# A nanobody against Georgenia glutaredoxin

The starting design is a nanobody that lies across a helix of its target, a glutaredoxin from Georgenia. Every structure and binding effect described here is calculated, with nothing measured.

Target: MTTRITIVTTPVCHFQEEVRQTLDALARDYPLEVREVALDSREGHALVNAHRPAMMPLVLVDDVYLSEGPLARRSLEGLLLARHEAVPAGR

Starting nanobody: EVQLVESGGGLVQAGDSLRLSCTASGRTSDDYLMAWFRQAPGKEREFVSVIIMKNGVTDYADSVRGRFSISADSAKNTVYLQMNSLKPEDTAVYYCAVLDLKDVDGSSRLSAFRHWGQGTQVTVSS

Co-folded model of the target and the binder:
Amino acid sequence: MTTRITIVTTPVCHFQEEVRQTLDALARDYPLEVREVALDSREGHALVNAHRPAMMPLVLVDDVYLSEGPLARRSLEGLLLARHEAVPAGR
Amino acid sequence: EVQLVESGGGLVQAGDSLRLSCTASGRTSDDYLMAWFRQAPGKEREFVSVIIMKNGVTDYADSVRGRFSISADSAKNTVYLQMNSLKPEDTAVYYCAVLDLKDVDGSSRLSAFRHWGQGTQVTVSS
């Protein structure tokens, strides 16, 4: 089960590299599909209009708002732990 | 020590709705998530839905997205799972679980759900 991460980026943003590095680290432990969308694109404009972030980058998890500016890392790790938790069948 | 009390399971017809609830008692930090899992007979437990209690961020398994809705009353440490348009495939024991986010750590592989409810049976007949 792959978790889809969308990051909406701008050319000038102080948080973007830290967010990228954190997502790269998480991708080593969880099946992530990370895509970057430039704000100055049709899709980027649509996402900003839908979510109205006050800071960049905007980050979505499975098309649901997660964070803007600094990454909500513990929340993301918690979601990934939940999605990948399994209990053996009753036998 | 955290204790989880689930309720709301039952027998319903396909197309019906049910609402599950789960209340956490005992002490966690103020930064935790609650999640629903389900296990059908002979199958592995699977993720259903999760909510981060502090900020309300949610996620869903693809099989329930659009039909199920998770919500929280953080003052009561309670989560609800509204299950609409139920199908026979939704038949399972539903488990509530809690994870303290201070225990989430990229350097430790021991982070796992340790607090589970007893489960509540949901049966959807056709």

Numbering runs sequentially along each chain, rather than by an antibody scheme. The nanobody's Leu33, Phe37, Phe47, Val50, Ile52, Leu99, Val104 and Phe113 cover the target from Ser75 to Glu85. Around them, its Arg45, Asp59, Arg65 and Arg109 form salt bridges with target Glu85, Arg83, Asp62 and Asp29, respectively.

Each round changes the nanobody and compares the result with the baseline, the best design so far.

## The face against the helix

Q: What does tryptophan do in place of Ala35, a CDR1 residue that grazes target Ala82?

A: It is predicted to be very harmful. No reliable pose emerges, probably because the large ring has no room against the helix.

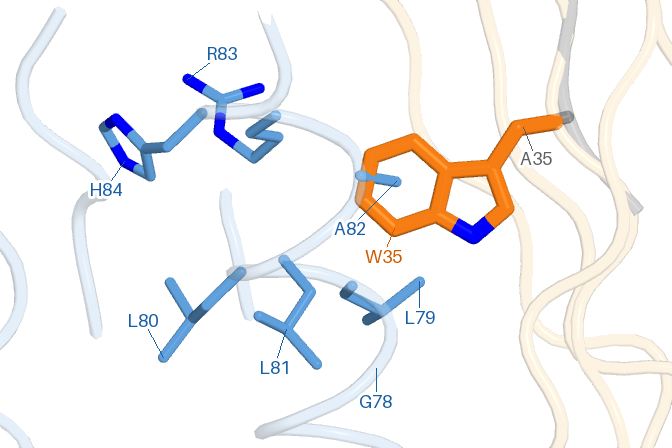
Tryptophan in place of Ala35, overlaid on the earlier pose near target Ala82, with the old side chain gray, the new orange and target residues blue. The close-ups each come from a single predicted structure, whose polar contacts are dashed; only those that persist from model to model count as bonds in the text.

Q: What about phenylalanine in place of Ile52, tyrosine in place of Arg109 and glutamate in place of Ser111? Ile52 rests on target Ser75 and Leu79, Arg109 pairs with target Asp29, and Ser111 brushes target Leu81.

A: By the model, this variant is much less likely to bind. Its placement is uncertain. Crowding or the missing salt bridge could be responsible.

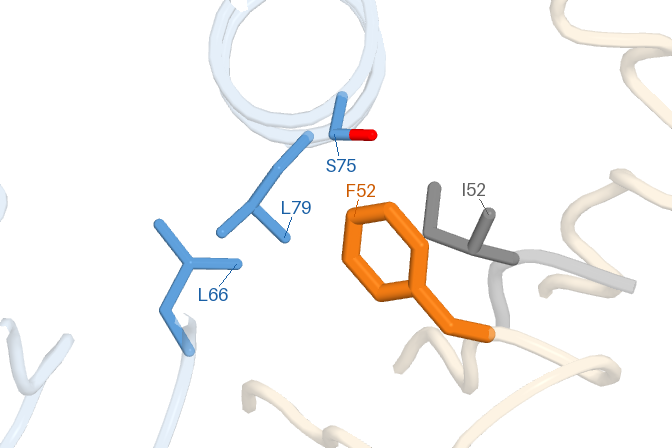
Phenylalanine in place of Ile52, with target Leu66, Ser75 and Leu79.

Q: How do isoleucine in place of both Val50 and Thr58, and phenylalanine in place of Leu99, fare? Val50 meets target Leu79 and Ala82, Thr58 skims target Val64, and Leu99 lies on target Leu81.

A: The set is predicted to be very harmful, leaving no dependable pose. Each change adds bulk, which may overfill a snug interface.

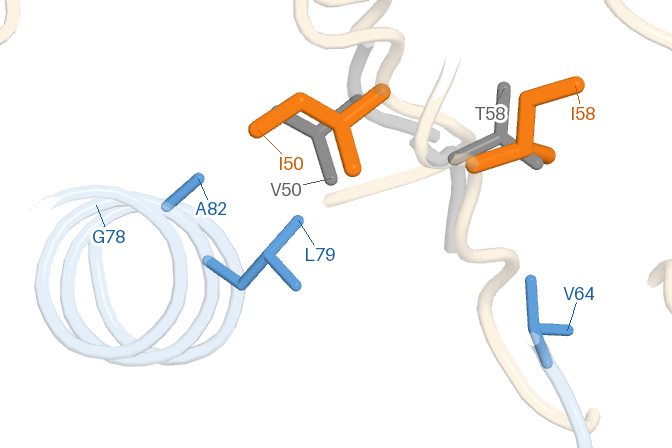
Isoleucine in place of Val50 and Thr58, with target Val64, Leu79 and Ala82.

## CDR3 and the rim of the site

Q: What happens with only glutamate in place of Ser111, which brushes target Leu81?

A: Binding becomes more likely, by the model, and this is the new baseline. Glu111 merely grazes target Glu85, so contacts do not explain the gain.

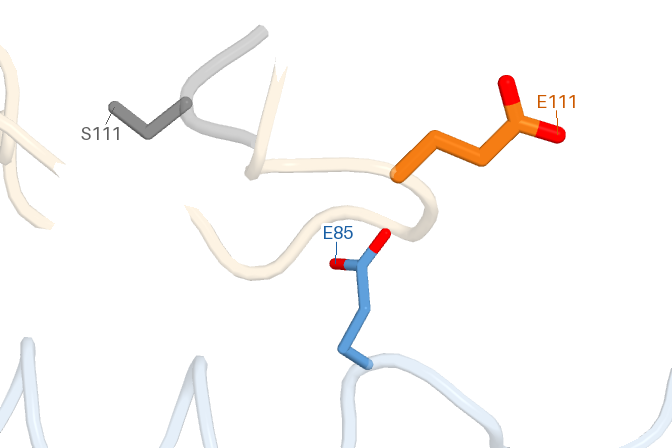
Glutamate in place of Ser111 near target Glu85, with the old binder overlaid on the new pose.

Q: Does glutamate in place of Lys102, at the fringe of target Arg74, matter?

A: It is predicted to be harmless but no improvement, so the baseline stays. Glu102 also just grazes Arg74, probably too loosely for charge to count. The nanobody's Arg109 gains contact with target Tyr30.

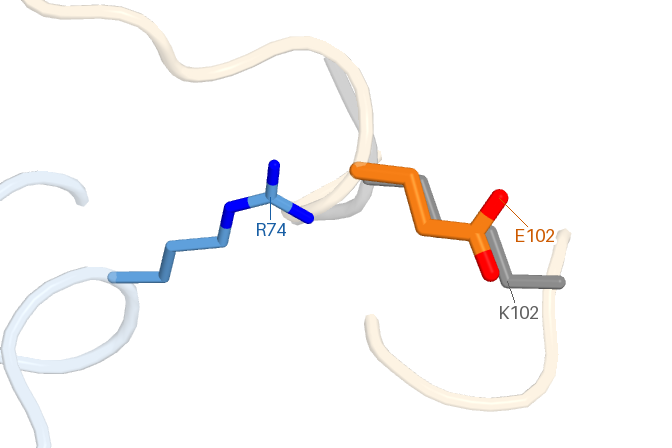
Glutamate in place of Lys102, with target Arg74.

Q: And tyrosine in place of Glu111, which lightly touches target Glu85?

A: This change is predicted to be harmful. Tyr111 finds no lasting contact, so its ring may add bulk for no return.

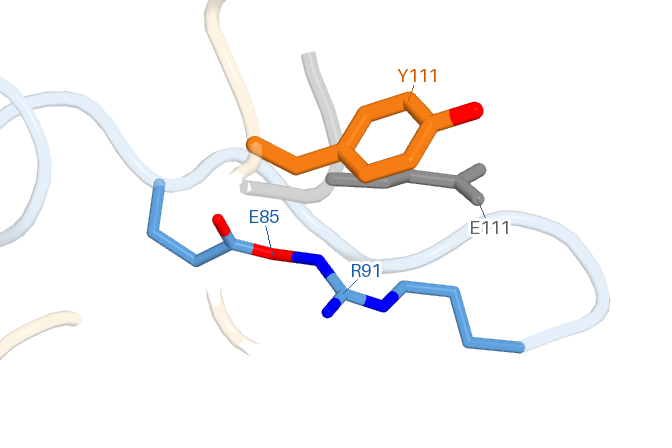
Tyrosine in place of Glu111, with target Glu85 and Arg91.

Q: What comes of serine in place of Asn55, glutamate in place of Asp100 and isoleucine in place of Leu110? Asn55, in CDR2, now only skims target Ser75, and the others have no steady partner.

A: Together they are predicted to be helpful, and all enter the baseline. None holds a steady contact, but the nanobody's Leu101 settles on target Ser75. The effect may be indirect, and no single change can be credited.

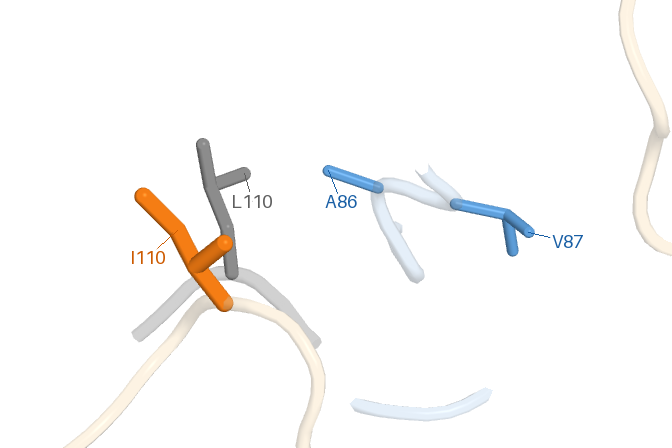
Isoleucine in place of Leu110, with target Ala86 and Val87.

Q: What about alanine in place of Val104, which lies on target Glu77 and Leu81 and makes a backbone hydrogen bond with target Arg74?

A: The model makes binding far less likely. Ala104 loses those contacts, the pose shifts, and the nanobody's Arg65 parts from target Asp62. Valine's branched side chain probably anchors CDR3 to the helix.

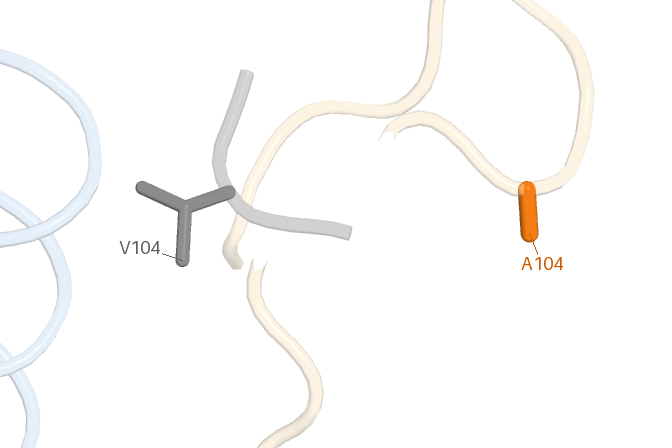
Alanine in place of Val104, with the old binder overlaid on the new pose and no target residue near enough to draw.

## CDR2 beside the target's Asp62 and Arg83

Q: What does methionine do in place of Asp59, which forms a salt bridge with target Arg83 but also presses against target Asp62?

A: It is predicted to be helpful and joins the baseline. Met59 packs against target Leu79 and Arg83. Removing the repulsion between aspartates and adding nonpolar contact apparently outweigh the lost salt bridge.

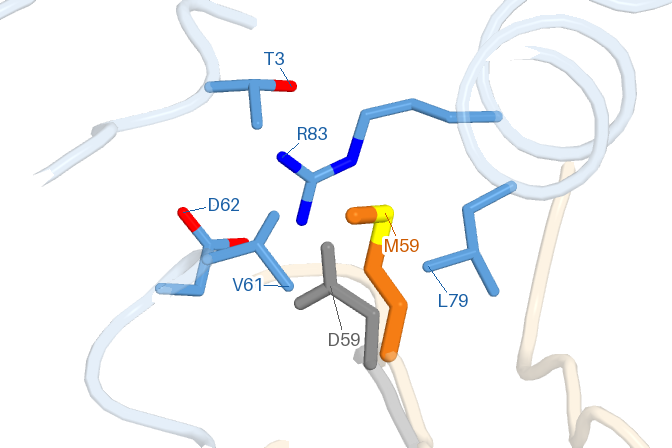
Methionine in place of Asp59, with target Asp62, Leu79 and Arg83.

## CDR3 along the helix

Q: What if serine returns in place of Glu111, still at the edge of target Glu85?

A: The reversal is predicted to be harmless, with no gain, and Glu111 stays. Ser111 grazes the same residue, while the nanobody's Ile110 leaves target Pro88. Glutamate's earlier advantage seems to depend on the surrounding design.

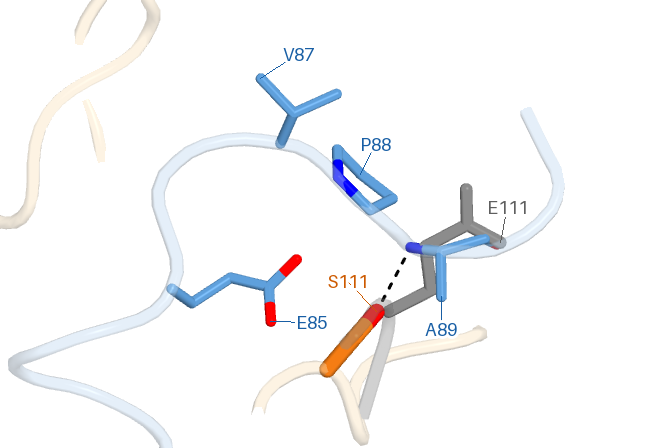
Serine in place of Glu111, with target Glu85 and Pro88.

Q: How do histidine in place of Leu99, phenylalanine in place of Leu101 and asparagine in place of Arg109 fare? On the target, Leu99 touches Leu81, Leu101 meets Ser75 and makes a backbone hydrogen bond with Arg74, and Arg109 now spans Asp29, Tyr30 and Leu81.

A: This variant is far less likely to bind, by the model. His99 keeps target Leu81 and Phe101 meets target Arg74 and Gly78, but Asn109 loses touch. The pose shifts and the nanobody's Val104 lets go, suggesting a displaced loop.

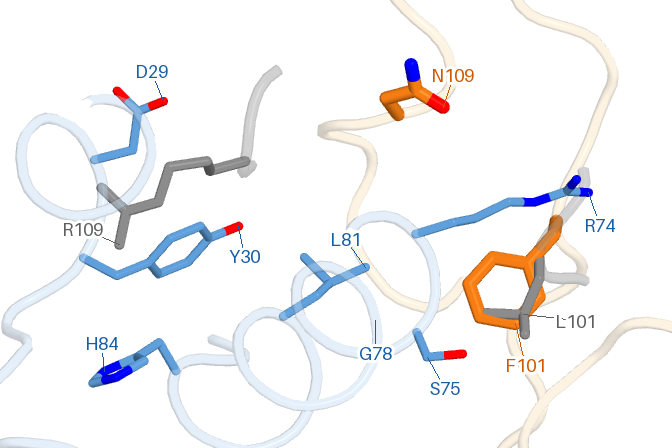
Phenylalanine in place of Leu101 and asparagine in place of Arg109, with target Asp29, Tyr30, Arg74 and Leu81.

Q: What about phenylalanine in place of Leu33, valine in place of Arg109 and arginine in place of Ala112? Leu33 covers target Gly78, and Arg109 has its same partners. Ala112 touches target Leu81 and makes a backbone hydrogen bond with target Glu85.

A: The combination is predicted to be very harmful. Phe33 spreads onto target Ser75 and Leu79, but Val109 and Arg112 keep only target Leu81. Wider contact in CDR1 apparently cannot offset the losses in CDR3.

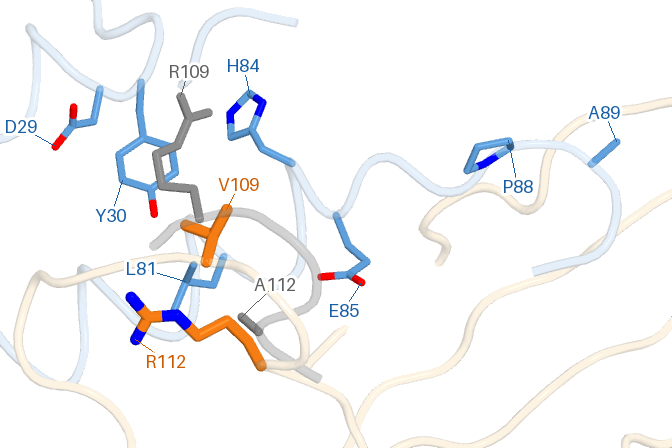
Valine in place of Arg109 and arginine in place of Ala112, with target Asp29, Tyr30, Leu81 and Glu85.

Q: What follows from lysine in place of Leu101, alanine in place of Val104 and asparagine in place of Arg109? These residues line the target's helix from Arg74 to Leu81, with Arg109 also reaching target Asp29 and Tyr30.

A: By the model, binding is much less likely. Lys101 hydrogen-bonds to target Ser75, but Ala104 and Asn109 lose contact. Shortening Val104 could suffice, given its effect alone.

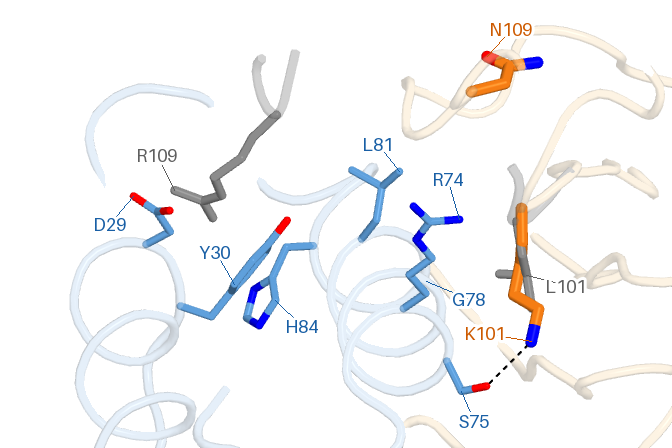
Lysine in place of Leu101 and asparagine in place of Arg109, with target Tyr30, Arg74, Ser75 and Leu81.

Q: And histidine in place of Leu99, glycine in place of Ser108 and leucine in place of Ala112? All border target Leu81, Ser108 only faintly, and Ala112's backbone bonds to target Glu85.

A: These changes are predicted to be very harmful. His99 barely reaches the helix, Gly108 loses touch, and Leu112 rests on Glu85 without the hydrogen bond. Weaker packing around Leu81 is a plausible cause.

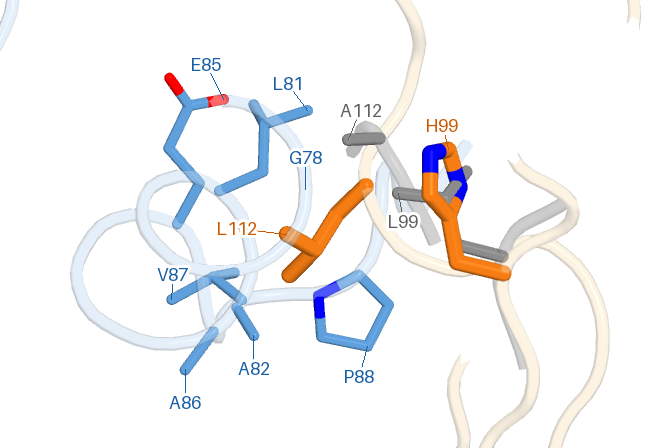
Leucine in place of Ala112 and histidine in place of Leu99, with target Gly78, Leu81 and Glu85.

## Across the loops

Q: What do asparagine in place of Leu33, tryptophan in place of Asp105 and valine in place of Arg109 do? On the target, Leu33 covers Gly78, Asp105 skims Arg73 and Glu77, and Arg109 spans Asp29, Tyr30 and Leu81.

A: They leave the design far less likely to bind, by the model. No trustworthy pose results. Lost nonpolar cover or reach may contribute.

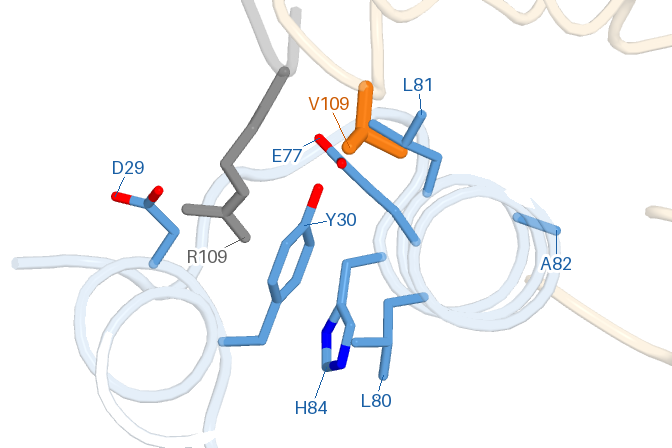
Valine in place of Arg109, overlaid on the earlier pose near target Asp29, Tyr30 and Leu81.

Q: Does leucine in place of Met53, a CDR2 residue with no steady target contact, make a difference?

A: The change is predicted to be harmless, without benefit, and is not kept. Leu53 also stays clear of the target, which probably explains the indifference.

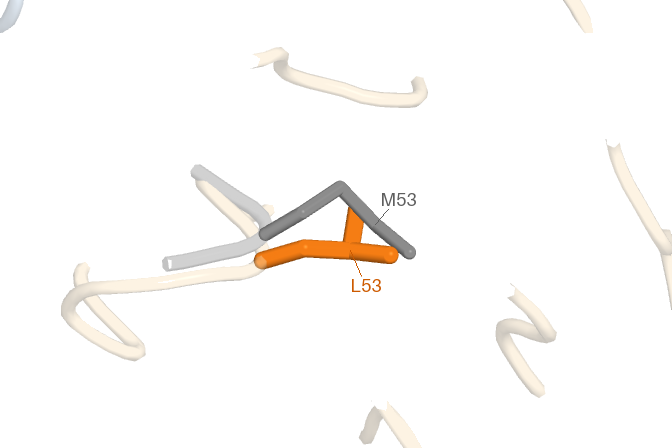
Leucine in place of Met53, with no target residue near enough to draw.

Q: What about valine in place of both Leu33 and Ile52, and glycine in place of Asp103? On the target, Leu33 covers Gly78, Ile52 meets Ser75 and Leu79, and Asp103 brushes Arg74.

A: The set is predicted to be harmful. Both valines keep their partners, but Gly103 loses touch, the pose shifts, and the nanobody's Leu101 and Val104 shed contacts. Shorter side chains or a floppier loop may be responsible.

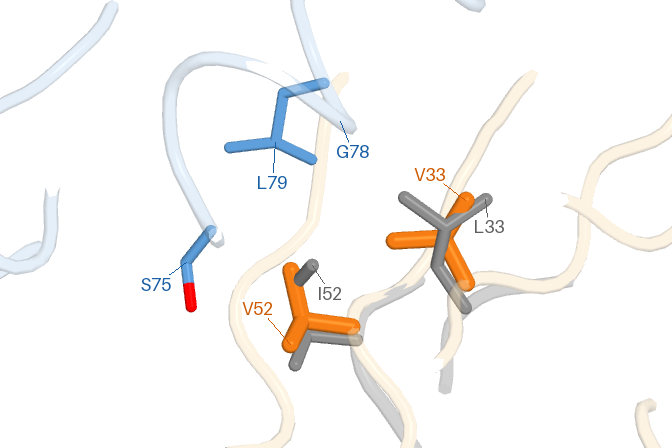
Valine in place of Ile52 and Leu33, with target Ser75, Gly78 and Leu79.

Q: How do tryptophan in place of both Val57 and Asp105, and tyrosine in place of Arg109, fare? On the target, Val57 touches Leu66, Asp105 skims Arg73 and Glu77, and Arg109 spans Asp29, Tyr30 and Leu81.

A: Binding is much less likely, by the model. Trp57 spreads over target Val61, Val64, Tyr65, Leu66 and Leu79, hydrogen-bonding to Tyr65's backbone. However, Trp105 only grazes Glu77, Tyr109 loses contact, and the nanobody's Gly106 and Ala112 lose backbone hydrogen bonds. The losses in CDR3 probably dominate.

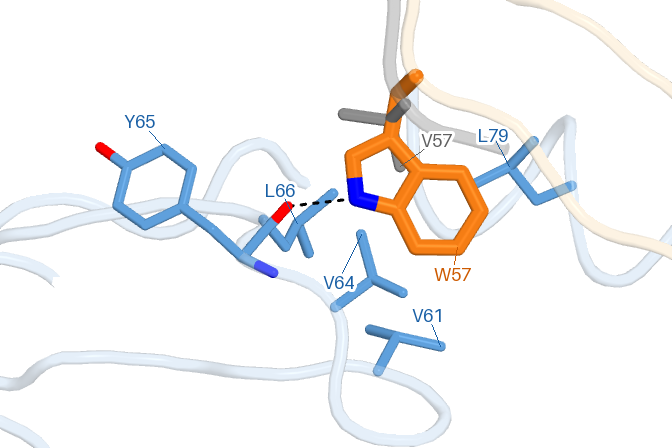
Tryptophan in place of Val57, with target Val61, Val64, Tyr65, Leu66 and Leu79.

## The whole interface

The best design carries Ser55, Met59, Glu100, Ile110 and Glu111. By the model, it is far more likely to bind than the starting nanobody, and its predicted interface is confident.

Final nanobody: EVQLVESGGGLVQAGDSLRLSCTASGRTSDDYLMAWFRQAPGKEREFVSVIIMKSGVTMYADSVRGRFSISADSAKNTVYLQMNSLKPEDTAVYYCAVLELKDVDGSSRIEAFRHWGQGTQVTVSS

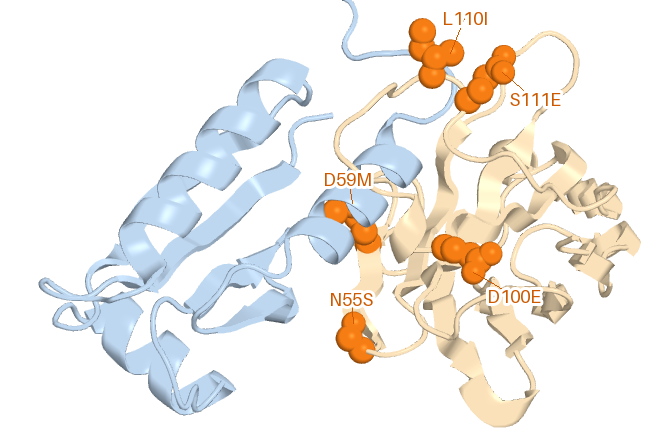
The final complex, with the target pale blue, the nanobody pale orange and side chains that differ from the start as orange spheres.

The predictions favor a snug, largely nonpolar cover over target Gly78, Leu79, Leu81 and Ala82. The nanobody supplies it through aliphatic Leu33, Val50, Ile52 and Leu99, alongside aromatic Phe37, Phe47 and Phe113. Single changes give the clearest guidance: small alanine at nanobody position 35, branched valine at 104, and uncharged methionine at 59, beside target Leu79 and Arg83.

They also favor keeping CDR3's backbone hydrogen bonds to target Arg74, Glu77 and Glu85, and its long Arg109 against target Asp29, Tyr30 and Leu81. Every variant replacing that arginine fares much worse, though always with other changes present. Nanobody positions 53 and 102 tolerate the alternatives tried. The predictions argue against bulk at 35, tyrosine at 111, an acidic residue at 59, and extra contact gained at the cost of CDR3's hold on the helix.